Side-chain changes in a nanobody against signal recognition particle protein SRP19

A protein surface that mixes charged and nonpolar groups poses a double problem: a binder must cover the nonpolar parts without stripping water from charges that it cannot partner. The site examined here, on the signal recognition particle 19 kDa protein from Thermoprotei, was of this kind, with a glutamate-rich helix beside a strand and a loop bearing aromatic and aliphatic side chains. Every statement about binding was inferred from computed structures, and nothing was measured.

Target sequence: MSRDYKGKKIVIYPQYIDSSIPRSRGRRIPRNIAIPKPRIEEIIEAAEELGLNPKYEESAYPKHWWIKGRIVVDKVGSKLNTLKLIAQKIKDLRK

Starting nanobody (VHH): QVQLVESGGGLVQPGGSLRLSCAASGFTFSDHFMTWVRQAPGKGPEWIAVILRSGQIFRTDSTKGRFTISRDNAKNTLYLQMTSLKPEDTALYYCAKFDARRGEYDYRGPGTQVTVSS

This is the structural model for those sequences.
Amino acid sequence: MSRDYKGKKIVIYPQYIDSSIPRSRGRRIPRNIAIPKPRIEEIIEAAEELGLNPKYEESAYPKHWWIKGRIVVDKVGSKLNTLKLIAQKIKDLRK
Amino acid sequence: QVQLVESGGGLVQPGGSLRLSCAASGFTFSDHFMTWVRQAPGKGPEWIAVILRSGQIFRTDSTKGRFTISRDNAKNTLYLQMTSLKPEDTALYYCAKFDARRGEYDYRGPGTQVTVSS
């Protein structure tokens, strides 16, 4: 059935949900909902557990000893809602 | 006490294959993301691959799919299967453990040397 797929995705950069930076530097959700220094691996795992079909896209910039890039996920409600769900899931996974 | 000990490196001809191992102890291996990182002479460290707790893997595009990370949770061992090795793959290869509480990699092993030369 066509409605099994929502038809829209969003791109998530780690800074969107990072409580260690101000909104002017890219945070998109309230600081108390965000999480400090989220990693790409954590966003992927959270999105997988939420059933959001994450796809990693590697950065074109110089190599690092850690993963850099962005994650494309299925949208749940609004973009803001999806970001909040992922941030909360990461908090749960860090316990 | 956390320990990560890499092995399986050595001298290999271009086009050859190697399987690196990382023996882990001092933590619950299956609860952690694990990664392979390499550092070539005169260069900064470069991540190669990561494996999640689910078993899902991600690999850097720079190795063109020639290297595959895997794990055996029963043996507390991480692996890197390397194929079609090239001289530019010459580096110290080491594994690293992710600390979920801090959201960062908190320990790495001393590494195993891989040298690709005729």
């Amino acid at each position: 059935m066509s409605r099994d797929y929502k038809g829209k995705k969003i791109v998530i950069y780690p800074q969107y949900i990072d409580s260690s930076i101000p909104r002017s530097r890219g945070r998109r959700i309230p600081r108390n909902i965000a999480i400090p220094k989220p990693r790409i691996e954590e966003i992927i795992e959270a999105a997988e557990e939420l059933g959001l079909n994450p796809k990693y896209e590697e950065s074109a910039y110089p190599k690092h000893w850690w993963i850099k890039g962005r994650i494309v996920v299925d949208k749940v409600g609004s973009k803001l809602n999806t970001l909040k769900l992922i941030a909360q899931k990461i908090k749960d996974l860090r316990k | 006490q956390v320990q990560l000990v890499e092995s399986g490196g050595g001298l290999v001809q271009p086009g050859g294959s190697l399987r690196l191992s990382c023996a882990a102890s001092g933590f619950t291996f299956s609860d952690h993301f694990m990664t392979w990182v390499r550092q070539a002479p005169g260069k900064g460290p470069e991540w190669i691959a990561v494996i999640l707790r689910s078993g899902q893997i991600f690999r850097t595009d720079s190795t063109k799919g020639r290297f595959t990370i895997s794990r055996d949770n029963a043996k507390n061992t991480l692996y890197l299967q390397m194929t079609s090795l090239k001289p530019e793959d010459t580096a110290l290869y080491y594994c690293a453990k992710f600390d979920a509480r801090r959201g960062e990699y908190d320990y790495r092993g001393p590494g195993t040397q891989v040298t690709v030369s005729s």

Residues were numbered sequentially along each chain, without an antibody scheme. In the starting model, the binder's CDR1 and CDR2 loops lay against the acidic helix, CDR3 reached target R39, E41 and E42, and framework residues met the target loop from K63 to I67. Each round was compared with the parent sequence, meaning the best design up to that point.

Round 1 combined R53→N and R59→T in the binder's CDR2, and predicted affinity was far lower. In the parent sequence, R53 formed a salt bridge with target E45, whereas R59 only grazed target E58. The variant could not be placed reliably on the target. Loss of the charge pair was a plausible cause, although the effects of the two changes could not be separated.

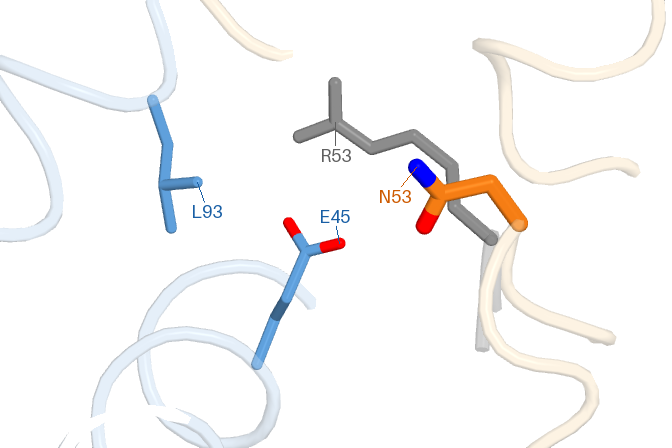
R53→N near target E45 and L93, with the variant overlaid on the parent's pose, the old side chain in gray, the new one in orange and target residues in blue. These views use one predicted model apiece and draw its polar contacts as dashes; some don't hold up in repeat predictions, and the text doesn't count them.

In round 2, A100→S in CDR3 gave a better predicted binder. Alanine and serine both made only marginal contact with target E42, L93 and R94, so the contacts did not explain the gain. A small hydroxyl group may have suited this partly charged edge of the site. S100 was carried forward.

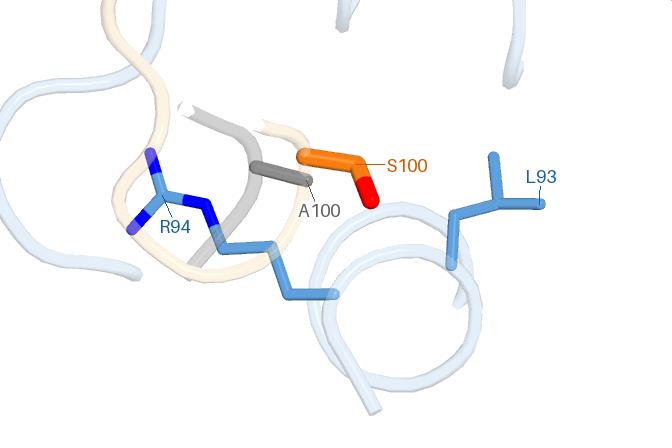
A100→S beside target L93 and R94.

Round 3 tested S100→M, which left the nanobody far less likely to bind, by the model. Serine had sat at the fringe of target E42, L93 and R94, and with methionine no dependable binding geometry emerged. The longer, nonpolar side chain may have needed more room than this position offered.

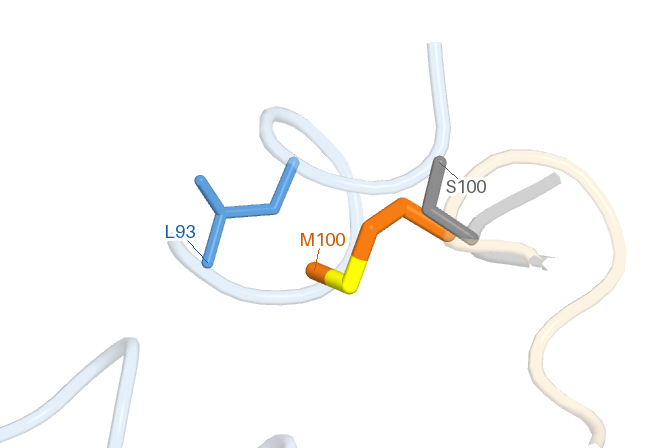
S100→M beside target L93.

With S100→D in round 4, predicted affinity fell far below that of the parent sequence. The modelled complex was too uncertain to show what replaced serine's light contacts. Aspartate is only modestly larger than serine but carries a negative charge, which suggested repulsion from target E42 and the acidic helix around it.

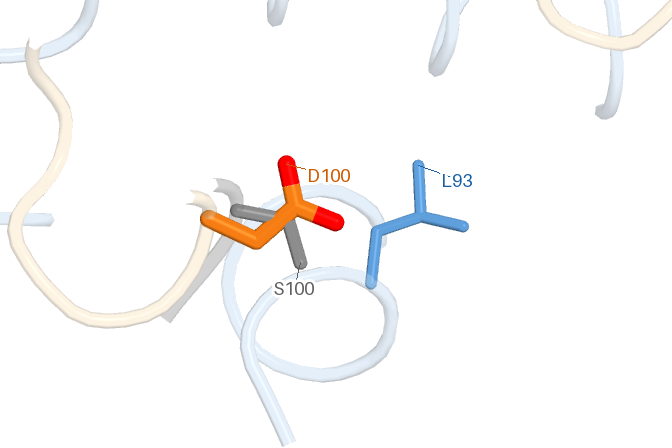
S100→D near target L93, with the variant overlaid on the parent's pose.

The change in round 5, S100→E, produced a far poorer predicted binder. Again, no trustworthy contacts were available to compare with those of serine. Glutamate combines a length near that of methionine with the charge of aspartate, and the substitutions together suggested a preference for a small, uncharged residue. Serine stayed in place.

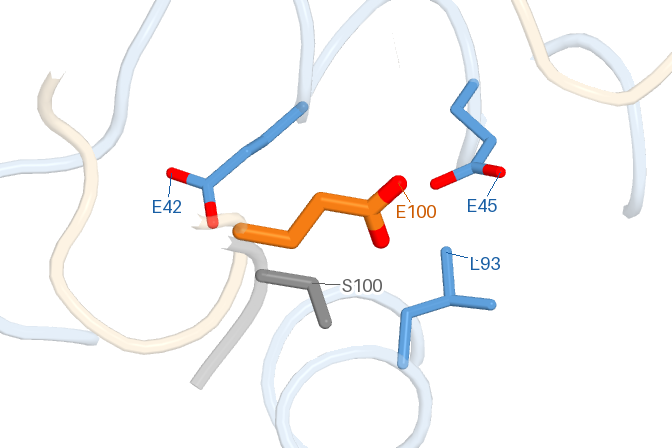
S100→E superimposed on the parent's pose, with target E42, E45 and L93.

Round 6 introduced R53→H alone, and the model rated binding far less likely. The parent's salt bridge to target E45 gave way to a complex of uncertain geometry. Histidine is shorter than arginine and mostly uncharged at neutral pH, so it was probably a poor partner for the carboxylate. Here the loss could be assigned to binder position 53 itself.

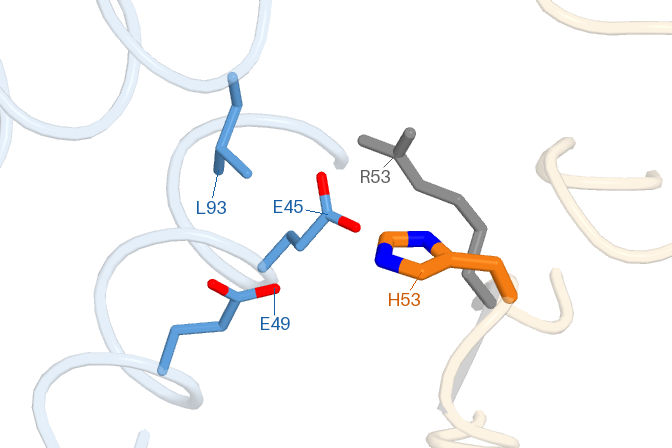
R53→H superimposed on the parent's pose, with target E45, E49 and L93.

In round 7, Q56→F in CDR2 made predicted affinity far higher. Glutamine had rested against target E48, and phenylalanine kept that contact while also reaching target I44. Nearby, binder F58 gained packing against target E41 and I67. The new ring probably covered nonpolar surface among the helix's glutamates better than an amide could. This variant, carrying F56 and S100, became the parent sequence.

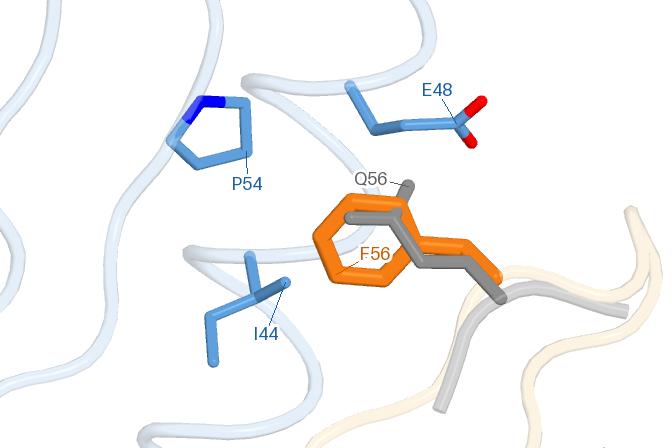
Q56→F with target I44, E48 and P54.

Round 8 made the CDR3 change Y105→Q, and the result was a far poorer predicted binder. Tyrosine had lain against target R39 and E41 and formed a hydrogen bond to E41, whereas glutamine only brushed R39. Binder S54 also lost its hydrogen bond to target E48. New packing by binder F33, W47 and V50, on target E42, W66 and I67 respectively, did not compensate. Glutamine can form hydrogen bonds, but it apparently lacked the reach and broad, rigid surface of the phenol.

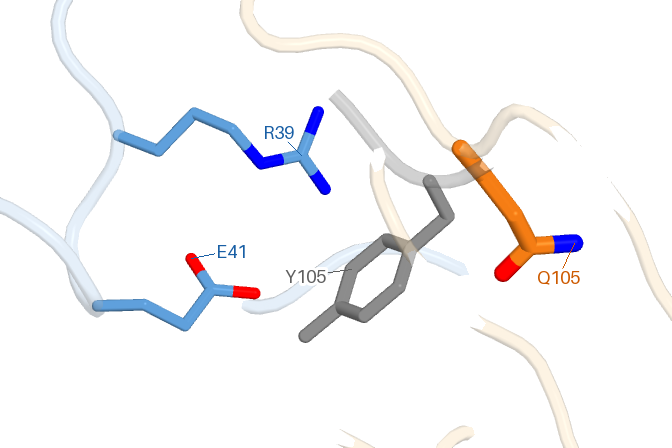
Y105→Q with target R39 and E41.

Predicted affinity was lower after E104→R, the CDR3 change of round 9. Glutamate had made glancing contact with target R39, while arginine found no consistent partner on the target. Reversing the charge probably turned an attraction to R39 into a repulsion, an effect that does not require close packing. E104 was retained.

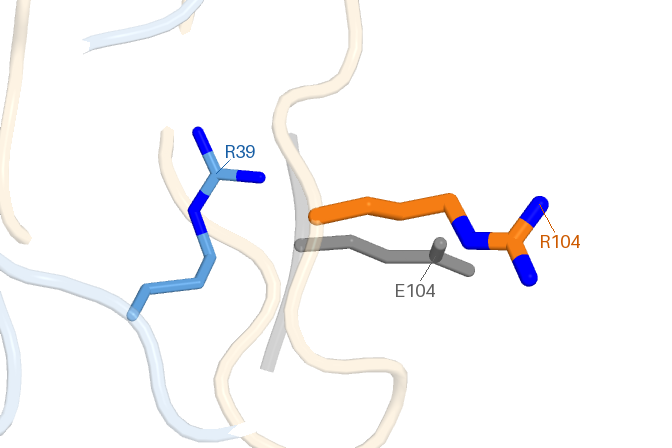
E104→R near target R39.

Round 10 paired F56→N with E104→D, and the variant was less likely to bind, by the model. Asparagine touched target E48 and formed a hydrogen bond to it but gave up the contact with target I44, and binder F58 lost its packing on target E41 and I67. Meanwhile, D104 formed a salt bridge with target R39, and binder V37 and W47 gained contact with target W65 and W66, respectively. The lost packing around CDR2 may have outweighed these additions, but neither change was tested alone, and neither was kept.

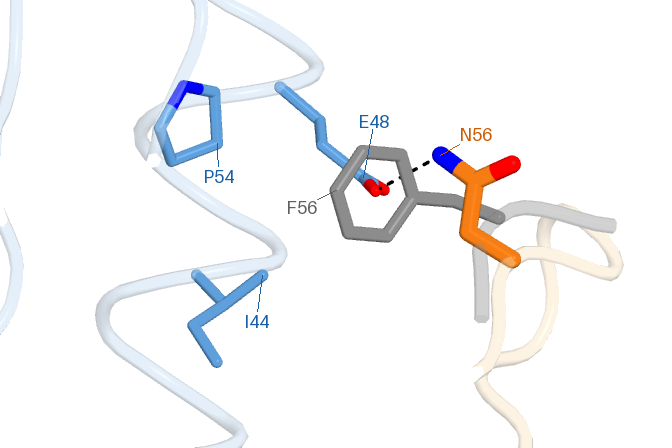
F56→N with target I44, E48 and P54.

In round 11, F98→D in CDR3 yielded a poorer predicted binder. The phenyl ring had packed against target R39 and E42. Aspartate instead formed a salt bridge with R39, and binder F58 picked up a contact with target I40. The ion pair may not have repaid the loss of ring packing and the cost of bringing a carboxylate near the acidic helix. F98 remained.

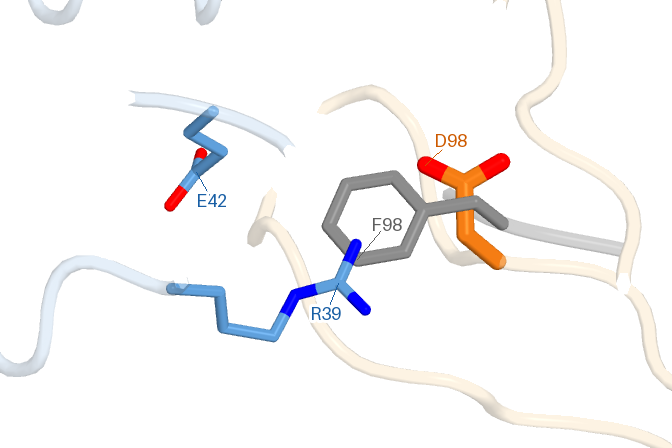
F98→D with target R39 and E42.

Round 12 repeated S100→D, now in the parent sequence containing F56, and predicted affinity was far lower. Aspartate kept serine's faint contacts with target L93 and R94 but lost the one with target E42. So small a difference did not itself account for the drop, although it was consistent with repulsion between the carboxylates.

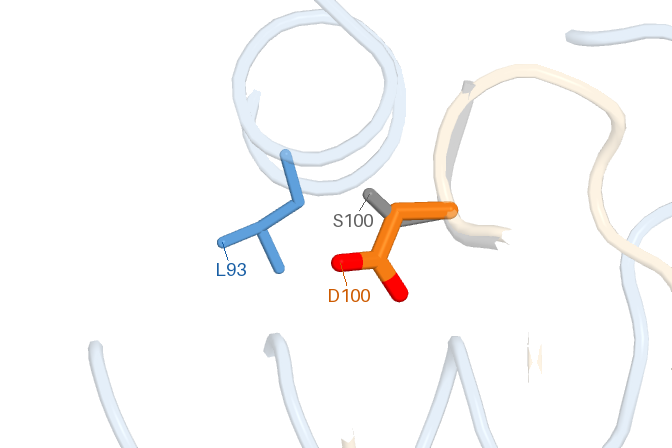
S100→D beside target L93.

With R53→F in round 13, the nanobody became far less likely to bind, by the model. Phenylalanine could not reproduce arginine's salt bridge with target E45, and the variant had no well-defined position on the target. Asparagine, histidine and phenylalanine differ widely in shape and polarity, so their shared lack of a long, positively charged side chain was the simplest explanation for the results at this position.

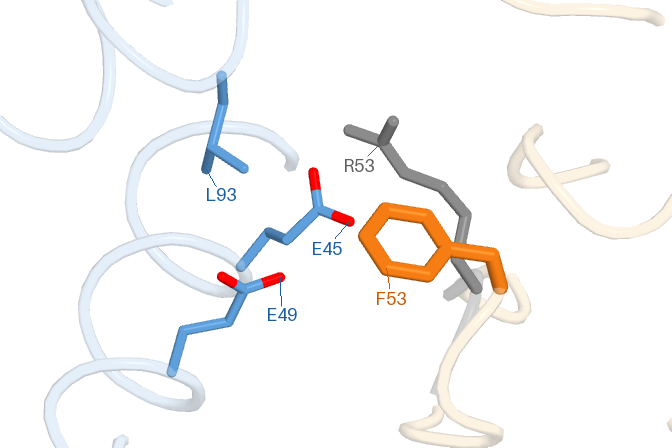
R53→F overlaid on the parent's pose, with target E45, E49 and L93.

Round 14 combined L52→Q in CDR2 with R101→I in CDR3 and gave a far poorer predicted binder. Leucine had packed against target I44 and E45, while arginine had only skimmed target R94 and K95. The variant's contacts could not be assigned with confidence. Placing a polar amide over target I44 was a reasonable suspect, but a contribution from R101→I could not be excluded. The parent sequence was unchanged.

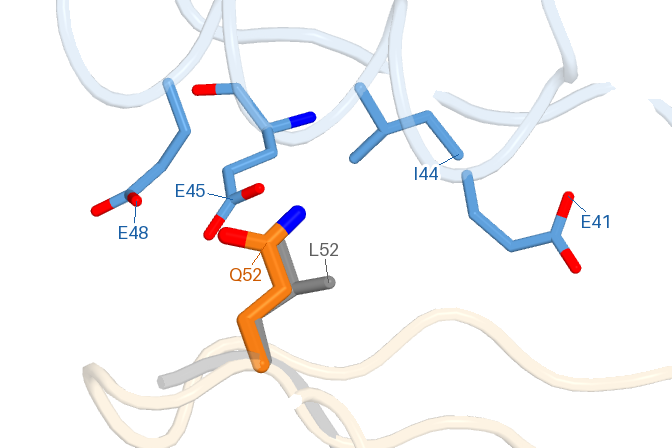
L52→Q overlaid on the parent's pose, with target E41, I44, E45 and E48.

In round 15, the CDR2 changes F56→Y and F58→I together raised predicted affinity. The new tyrosine preserved the ring's contacts with target I44 and E48 and added a hydrogen bond to the backbone of target P54. Isoleucine met the same target residues as the phenylalanine it replaced, namely E41, I44, Y56 and I67. Binder W47 also gained packing on target W66, as did binder V50 on target I67. The added hydrogen bond, a better fit of the branched side chain, or both could have been responsible. Both changes entered the parent sequence.

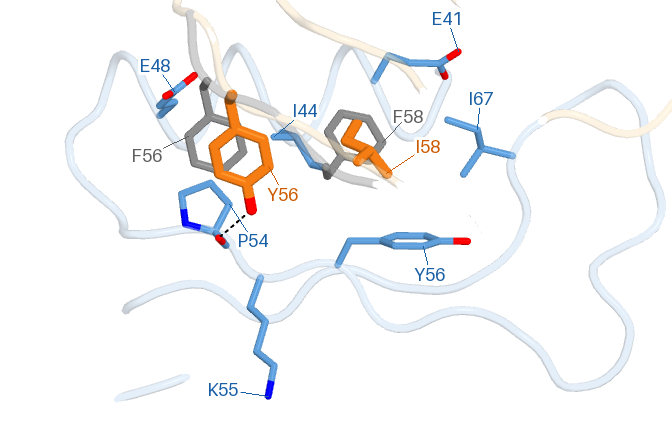
Binder changes F56→Y and F58→I with target E41, I44, E48, P54, K55, Y56 and I67.

Round 16 tested V50→I in CDR2, and the model judged binding less likely. Isoleucine contacted target E41 and I67 just as valine had, but binder I58 lost its contact with E41. The extra methylene group may have crowded an already filled space and displaced its neighbor. Valine was kept.

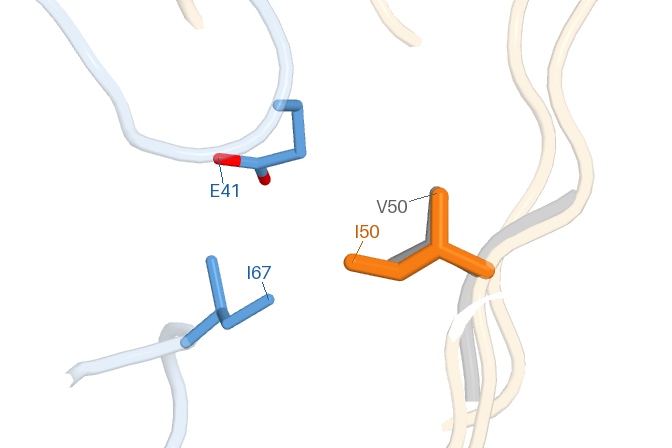
V50→I with target E41 and I67.

Round 17 made the binder changes Y56→F and I58→V, and predicted affinity was lower. Phenylalanine still lay against target I44 and E48 but had no hydroxyl to offer the backbone of target P54. Valine reached only target Y56, giving up target E41, I44 and I67. In CDR3, G103 gained a backbone hydrogen bond to target R39, while binder Y105 lost its packing on that residue. Each change removed an interaction, so the decline could not be assigned to either alone.

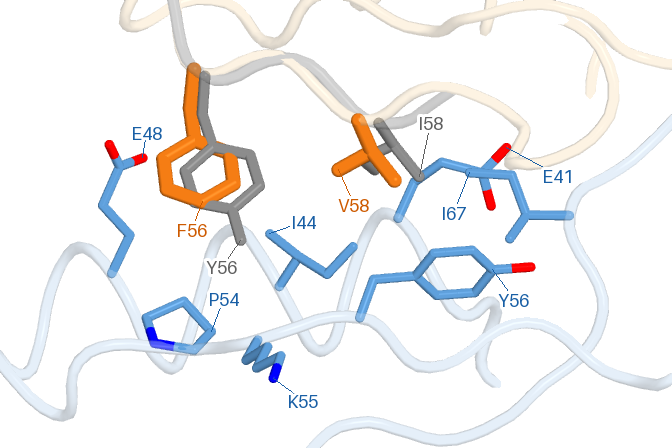
Binder changes Y56→F and I58→V with target E41, I44, E48, P54, K55, Y56 and I67.

The best design overall was that of round 15, which differed from the start by Q56→Y, F58→I and A100→S. It was a far better predicted binder than the starting nanobody, and its interface was modelled with confidence.

Final sequence: QVQLVESGGGLVQPGGSLRLSCAASGFTFSDHFMTWVRQAPGKGPEWIAVILRSGYIIRTDSTKGRFTISRDNAKNTLYLQMTSLKPEDTALYYCAKFDSRRGEYDYRGPGTQVTVSS

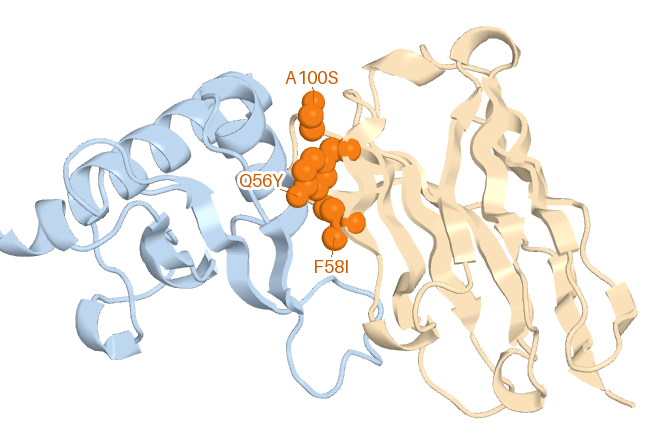
The whole final complex, with the target in pale blue, the binder in pale orange and the side chains that differ from the start as orange spheres.

Taken together, the predictions favored a binder that covered the nonpolar patch formed by target I44, Y56 and I67 with closely fitted CDR2 side chains. Binder position 56 was best served by an aromatic ring, with tyrosine also able to reach the backbone of target P54. Around it, the best design had valine at 50, leucine at 52 and isoleucine at 58, although the last two were varied only alongside other changes. For the charged part of the site, the predictions favored binder R53 opposite target E45, binder F98 and Y105 against target R39, E41 and E42, a small neutral serine at binder position 100, and glutamate over arginine at 104. Binder F33 and S54 on the helix, P45, E46 and W47 on the target's K63 to I67 loop, and binder T60 and D61 at target E58 completed the modelled interface, but their preferences were not tested.

The predictions disfavored removing the positive charge at binder position 53, placing a long or acidic side chain at 100, enlarging V50, and exchanging the rings at 56, 98 or 105 for smaller polar groups. Variants that gave up aromatic packing had lower predicted affinity even when they gained a salt bridge or hydrogen bond, whereas the best design added its hydrogen bond with the ring still in place.